User: The target is a sulfurtransferase from Gammaproteobacteria.

Target sequence: MGIEEPRDGGSRRPSTQPSTNTTVIDVDKDGFLRDFRTWSPDAAASIAAMERITLSARHWEVINLVRQYYDDFRVSPPTRVLAKLVAEKLGTDKGRSIYLMQLFTAKYARNVSKIAGLPKPTGCD

Starting minibinder: GFQDLVDEYYDLADDYAEAANNDNYKKADKLVKKIEKVLLKMIKAPSSKADKKAVEEGKSDPELLKKLNAQMLAEAAQ

All structures and changes in binding here are computed, not measured.

The first step is Y16W/D61E. The binder's Y16, in helix 1, rests against the target's M101 and A106, while D61, in helix 3, has no steady target contact. Would these edits make it a poorer binder?

Advisor: No, the prediction is a better one, and it becomes the current lead. W16 keeps the same partners, and E61 reaches the target's I98. The binder's Y9 leaves I98, but L65 meets it, L68 meets M101, and Y10 hydrogen-bonds to the target's R96. Closer engagement of helix 3 may explain the gain, though neither edit can be credited alone.

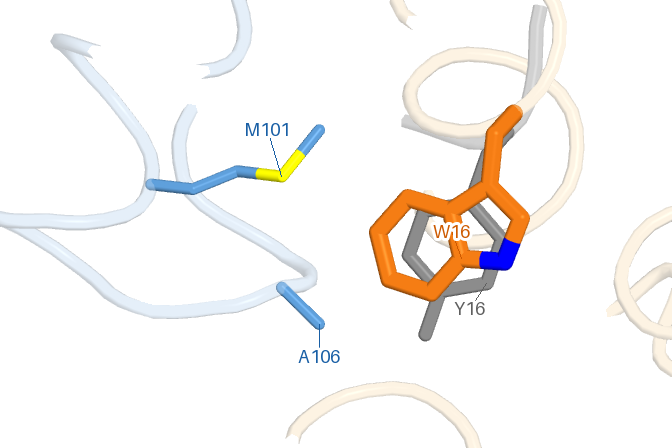
Y16W beside M101 and A106, with the old side chain gray, the new one orange and target residues blue. Only one of the repeated predictions is pictured each time, with dashes for its possible hydrogen bonds; a bond that most other predictions lack is treated as absent in the text.

User: A13, in helix 1, only grazes the target's S97 and M101. Is A13F an improvement or a regression over the current lead?

Advisor: A predicted improvement, so it is kept. F13 and the binder's L64 now lie against the target's I98. The binder's L65 and L68 lose contact with I98 and A106 respectively, and D14 loses a hydrogen bond to the S97 backbone. The ring probably covers hydrophobic surface that alanine cannot reach.

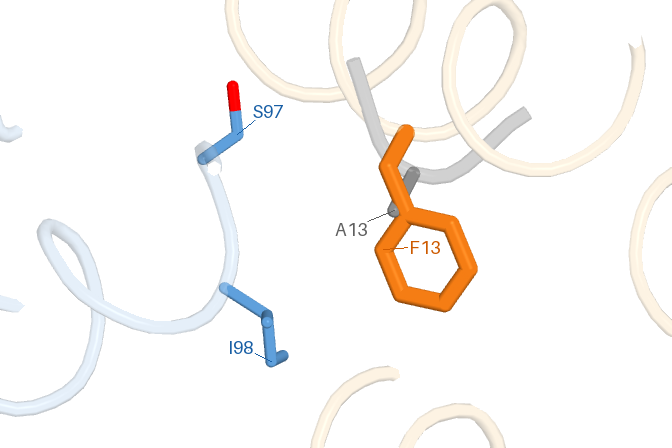
A13F with the target's S97 and I98.

User: N21, in helix 1, touches the target's K107 and A109 and hydrogen-bonds with T79, A109 and R110. Summarise the binding consequence of N21Q.

Advisor: Enhanced binding is predicted, and the edit carries forward. Yet Q21 only brushes T79, K107 and A109. The binder also loses D23's salt bridge to R110 and the contacts of Y25 and M72 with K107. These changes do not explain the gain.

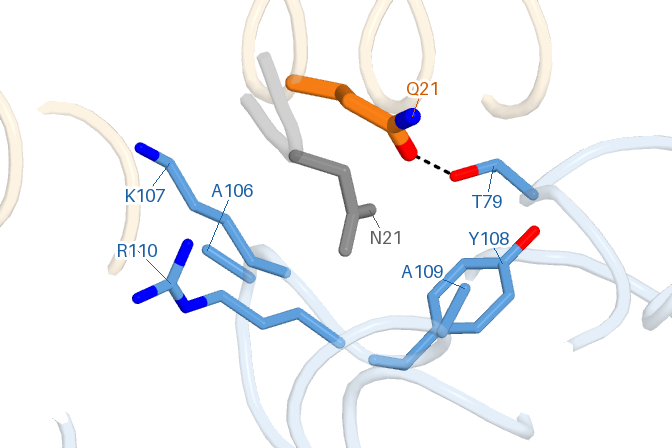
N21Q with the target's T79 and A106 through R110.

User: D14, in helix 1, hydrogen-bonds to the target's S97. Does D14E improve affinity?

Advisor: No, predicted affinity drops sharply, so D14 stays. E14 merely skims the target's R80, A83, G95 and S97. The binder's Y10 loses its hydrogen bond to the target's R96, although E61 gains a salt bridge there and M72 regains K107. The charge is unchanged, so the extra methylene probably spoils the geometry of the bond to S97.

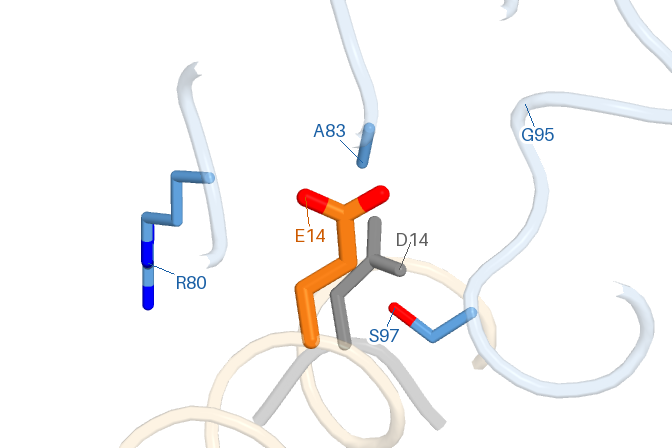
D14E with the target's R80, A83, G95 and S97.

User: In helix 1, A17 sits against the target's Y108, and E18 forms a salt bridge with its R80. Describe the change in predicted affinity from A17M/E18N.

Advisor: It falls steeply, and the current lead stands. No reliable bound arrangement emerges. Methionine may crowd Y108, and neutral asparagine cannot form the salt bridge, but their effects cannot be separated.

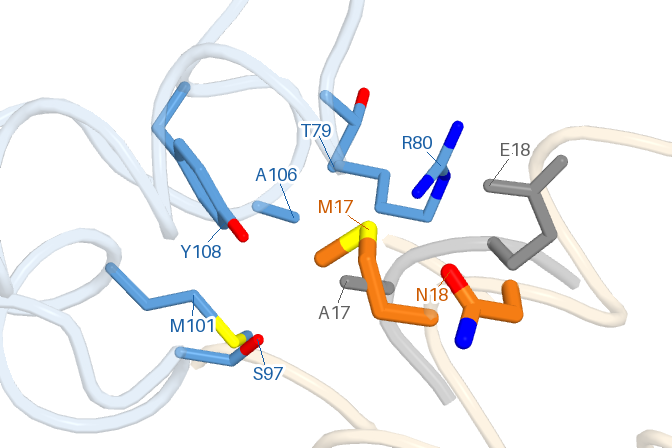
A17M/E18N with target residues including T79, R80 and Y108.

User: S47 lies in a binder loop and makes no lasting contact with the target. Does S47G bring stronger binding than the current lead?

Advisor: No, modelled binding weakens greatly, so serine stays. G47 makes no lasting contact either, leaving the result unexplained by the interface. Glycine might loosen the loop, but that is conjecture.

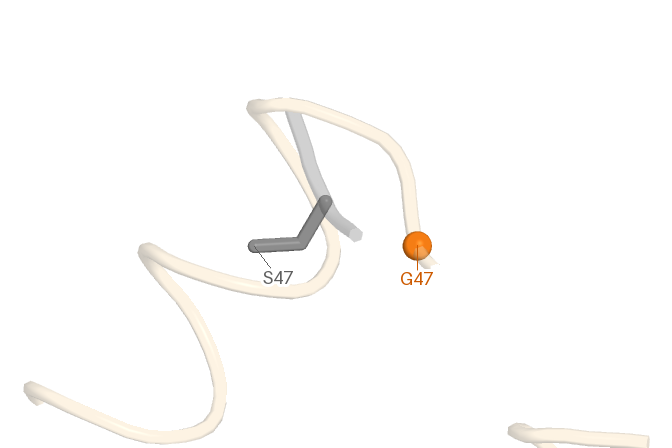
S47G, with no target residue near enough to draw.

User: Y10, in helix 1, lies against the target's R96 and I98 and hydrogen-bonds to R96. Suppose Y10W were present. Would this be a poorer binder?

Advisor: Yes, a far poorer one by prediction, and the edit is dropped. The variant cannot be placed on the target with confidence. Tryptophan lacks tyrosine's hydroxyl and has a broader ring, so it may both forfeit the hydrogen bond and fit badly.

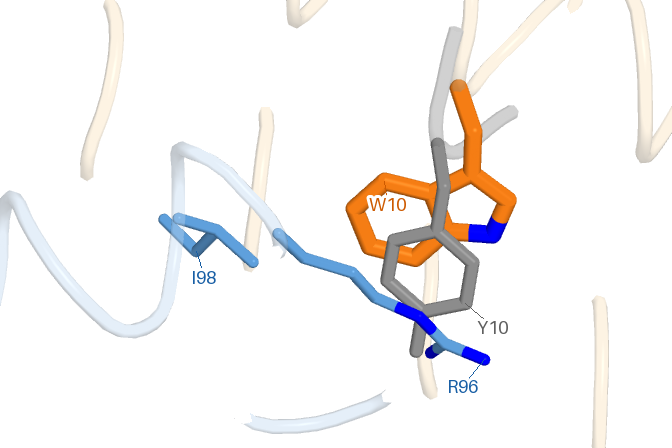
Y10W with the target's R96 and I98.

User: L64, in helix 3, touches the target's I98 and Q102. For binding, is L64K an improvement or a regression?

Advisor: A large predicted regression, so L64 remains. There is no dependable model of this complex. A likely cause is the cost of putting a charged side chain against the hydrophobic I98.

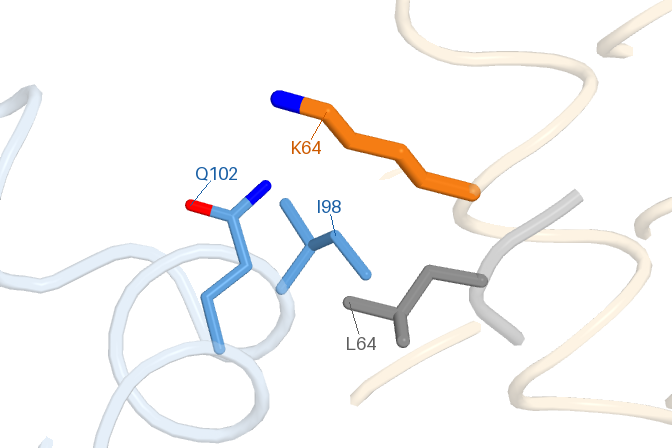
L64K laid onto the earlier design's pose, with the target's I98 and Q102.

User: F13, in helix 1, rests on the target's I98. Summarise what F13L does to binding.

Advisor: Reduced binding is expected, and the current lead keeps F13. L13 still touches I98, and the binder's Q21 even gains a hydrogen bond to the backbone of the target's R110. With both alanine and leucine behind phenylalanine, this spot seems to favor the larger, flat hydrophobic surface.

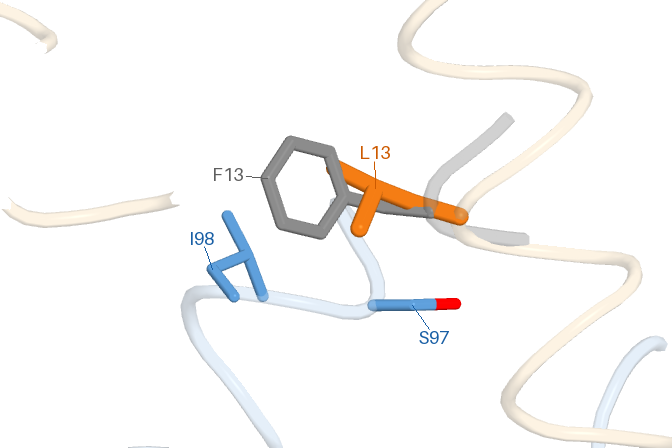
F13L with the target's S97 and I98.

User: The next step is W16Y/V38A. W16, in helix 1, contacts the target's M101 and A106, while V38, in helix 2, has no steady target partner. Does the pair improve affinity?

Advisor: Yes, computed affinity improves, and both edits enter the current lead. The restored Y16 keeps the same partners, and A38 still has none. The binder's A20 now meets A106, while Q21 lies against the target's R110 and hydrogen-bonds to its backbone. Helix 1 may sit better, through either edit. Tryptophan at 16 is evidently not essential, despite being part of an earlier gain.

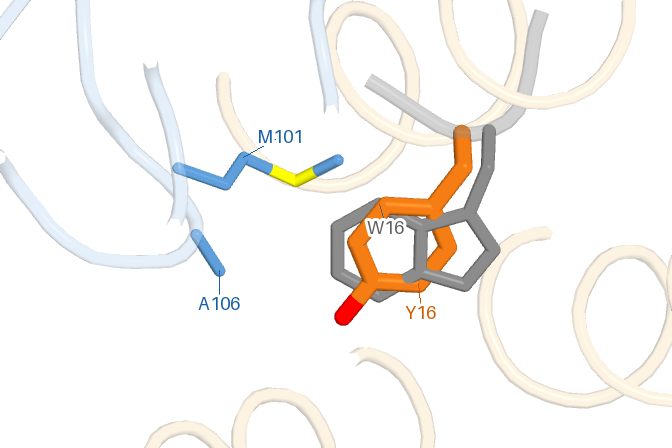
W16Y with the target's M101 and A106.

User: D14, in helix 1, hydrogen-bonds to the target's S97, and L65, in helix 3, touches its M101. How does predicted affinity change with D14I/L65D?

Advisor: It falls a long way, and neither edit is kept. No trustworthy binding geometry is found. Isoleucine's side chain cannot hydrogen-bond, and aspartate brings a charge beside methionine, so either mismatch could be responsible.

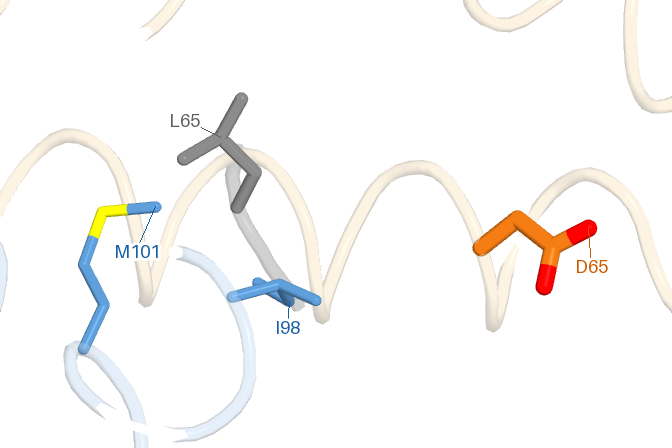
L65D laid onto the earlier design's pose, with the target's I98 and M101.

User: A20, in helix 1, touches the target's A106, and E61, in helix 3, leans on its I98. Does A20H/E61L bring about stronger binding?

Advisor: No, predicted binding is much weaker, and the current lead is unchanged. Both positions keep their partners, and the binder's A17 gains the target's M101 as L65 loses it. Hydrogen bonds from Q21 and Y25 to the target's R110 and K107 disappear. Histidine may be too bulky beside A106, though E61L could also contribute.

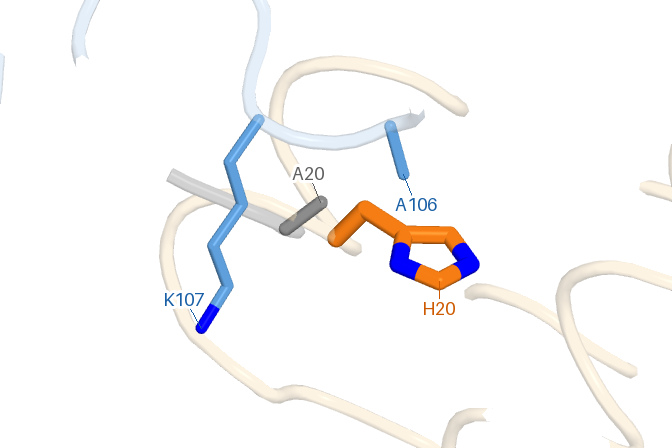
A20H with the target's A106 and K107.

User: D15, in helix 1, forms a salt bridge with the target's R80. Suppose D15E were present. Would the design become a poorer binder?

Advisor: No, it is predicted to be about as good as before, and the current lead keeps D15. E15 makes only glancing contact with R80. This salt bridge seems dispensable, perhaps because the binder's E18 also pairs with that arginine.

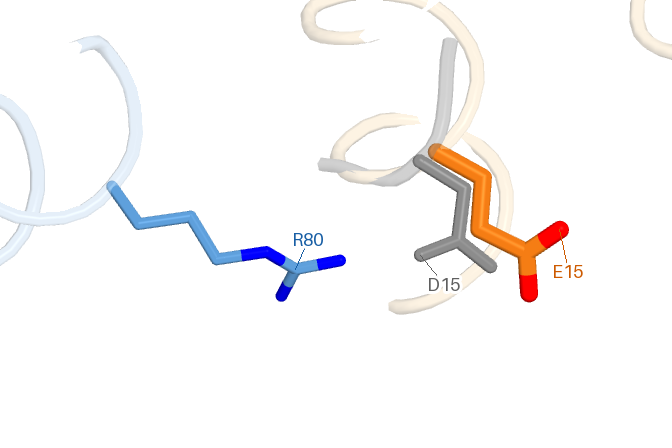
D15E with the target's R80.

User: In helix 1, E18 has that salt bridge to the target's R80, and A20 contacts its A106. Is E18M/A20M an improvement or a regression?

Advisor: A large computed regression, so both edits are discarded. M18 lies along the target's T79 and R80 without pairing charges, and M20 still touches A106. The binder's Y10 and L68 gain the target's I98 and A106, but Q21 lets go of R110 and Y25 loses its hydrogen bond to K107. Those hydrogen bonds also vanish with A20H/E61L, suggesting that bulk at 20 displaces this region, although neither step isolates it.

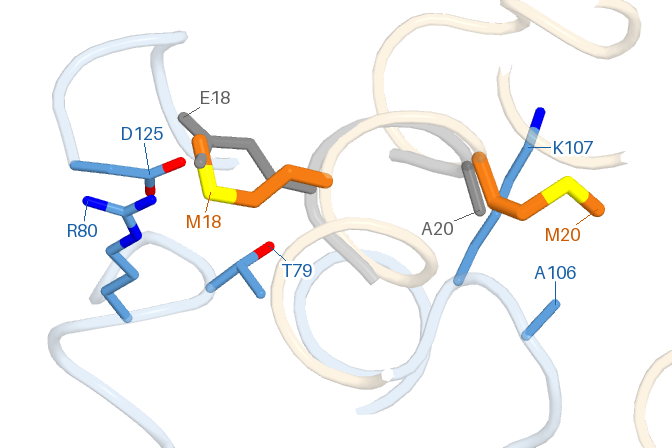
E18M/A20M with target residues including T79, R80, A106 and K107.

User: F13, in helix 1, contacts the target's I98, and L68, in helix 3, its M101. Describe the change in predicted affinity from F13H/L68W.

Advisor: It drops heavily, and the current lead stays. H13 still touches I98, while W68 spreads across the target's I98, M101, Q102 and A106. More contact need not mean a better fit: histidine may be too polar here, tryptophan too large, or both.

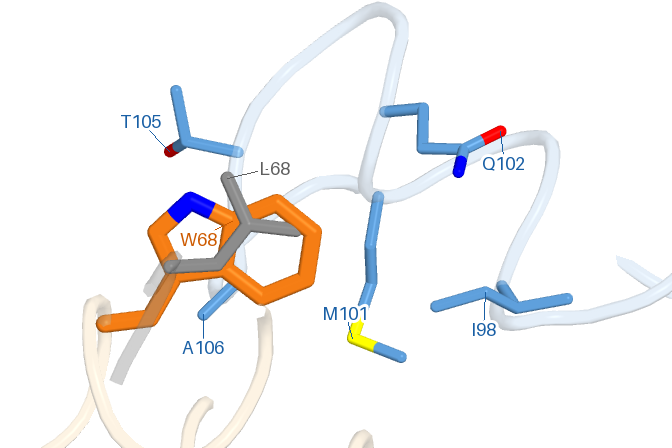
L68W with the target's I98, M101, Q102, T105 and A106.

User: The binder's L68 thus remains against the target's M101. Does L68A give stronger binding than the current lead?

Advisor: No, modelled binding weakens greatly, so leucine is retained. A68 loses M101 and only grazes the target's A106, and the binder's Y25 loses its hydrogen bond to K107. Alanine probably leaves a gap that leucine fills.

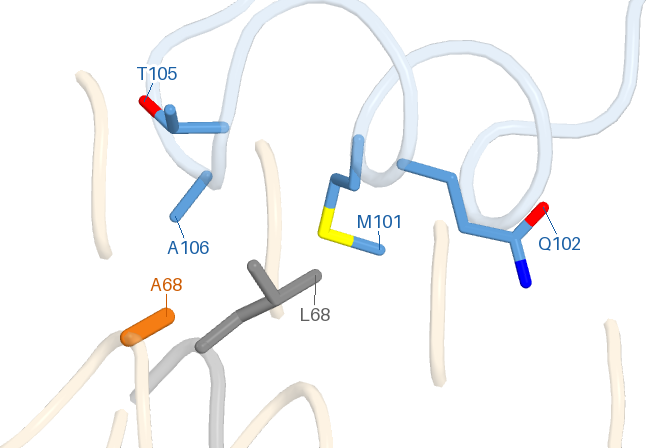
L68A with the target's M101, Q102, T105 and A106.

User: Which design is best overall?

Advisor: The one reached with W16Y/V38A. It differs from the start by A13F/N21Q/V38A/D61E and is predicted to bind far better, with a confidently modelled interface.

Final sequence: GFQDLVDEYYDLFDDYAEAAQNDNYKKADKLVKKIEKALLKMIKAPSSKADKKAVEEGKSEPELLKKLNAQMLAEAAQ

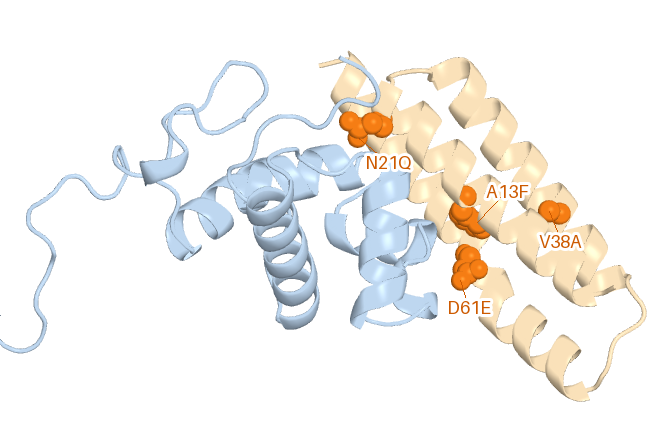
The final complex, with the target pale blue, the binder pale orange and side chains that differ from the start as orange spheres.

User: What does this target want from a binder?

Advisor: The predictions favor well-fitted hydrophobic cover for the target's I98 and M101, supplied by the binder's F13 and Y16 in helix 1 and L64, L65 and L68 in helix 3. Single edits support phenylalanine at 13 and leucine at 64 and 68.

Around that patch, they favor polar side chains of suitable reach: the binder's Y10 for the target's R96, the short D14 for S97, and Q21 near R110. Acidic residues face the target's R80, with either acid tolerated at binder position 15, while the binder's D23 and Y25 engage K107. Paired edits suggest, less firmly, keeping E18 and small residues at 17 and 20.

The predictions argue against lysine at 64, lengthening D14, tryptophan at 10, shrinking F13 or L68, and glycine at loop position 47. They also hint at avoiding charge at 65 and extra bulk where the binder's alanines meet the target's A106 and Y108.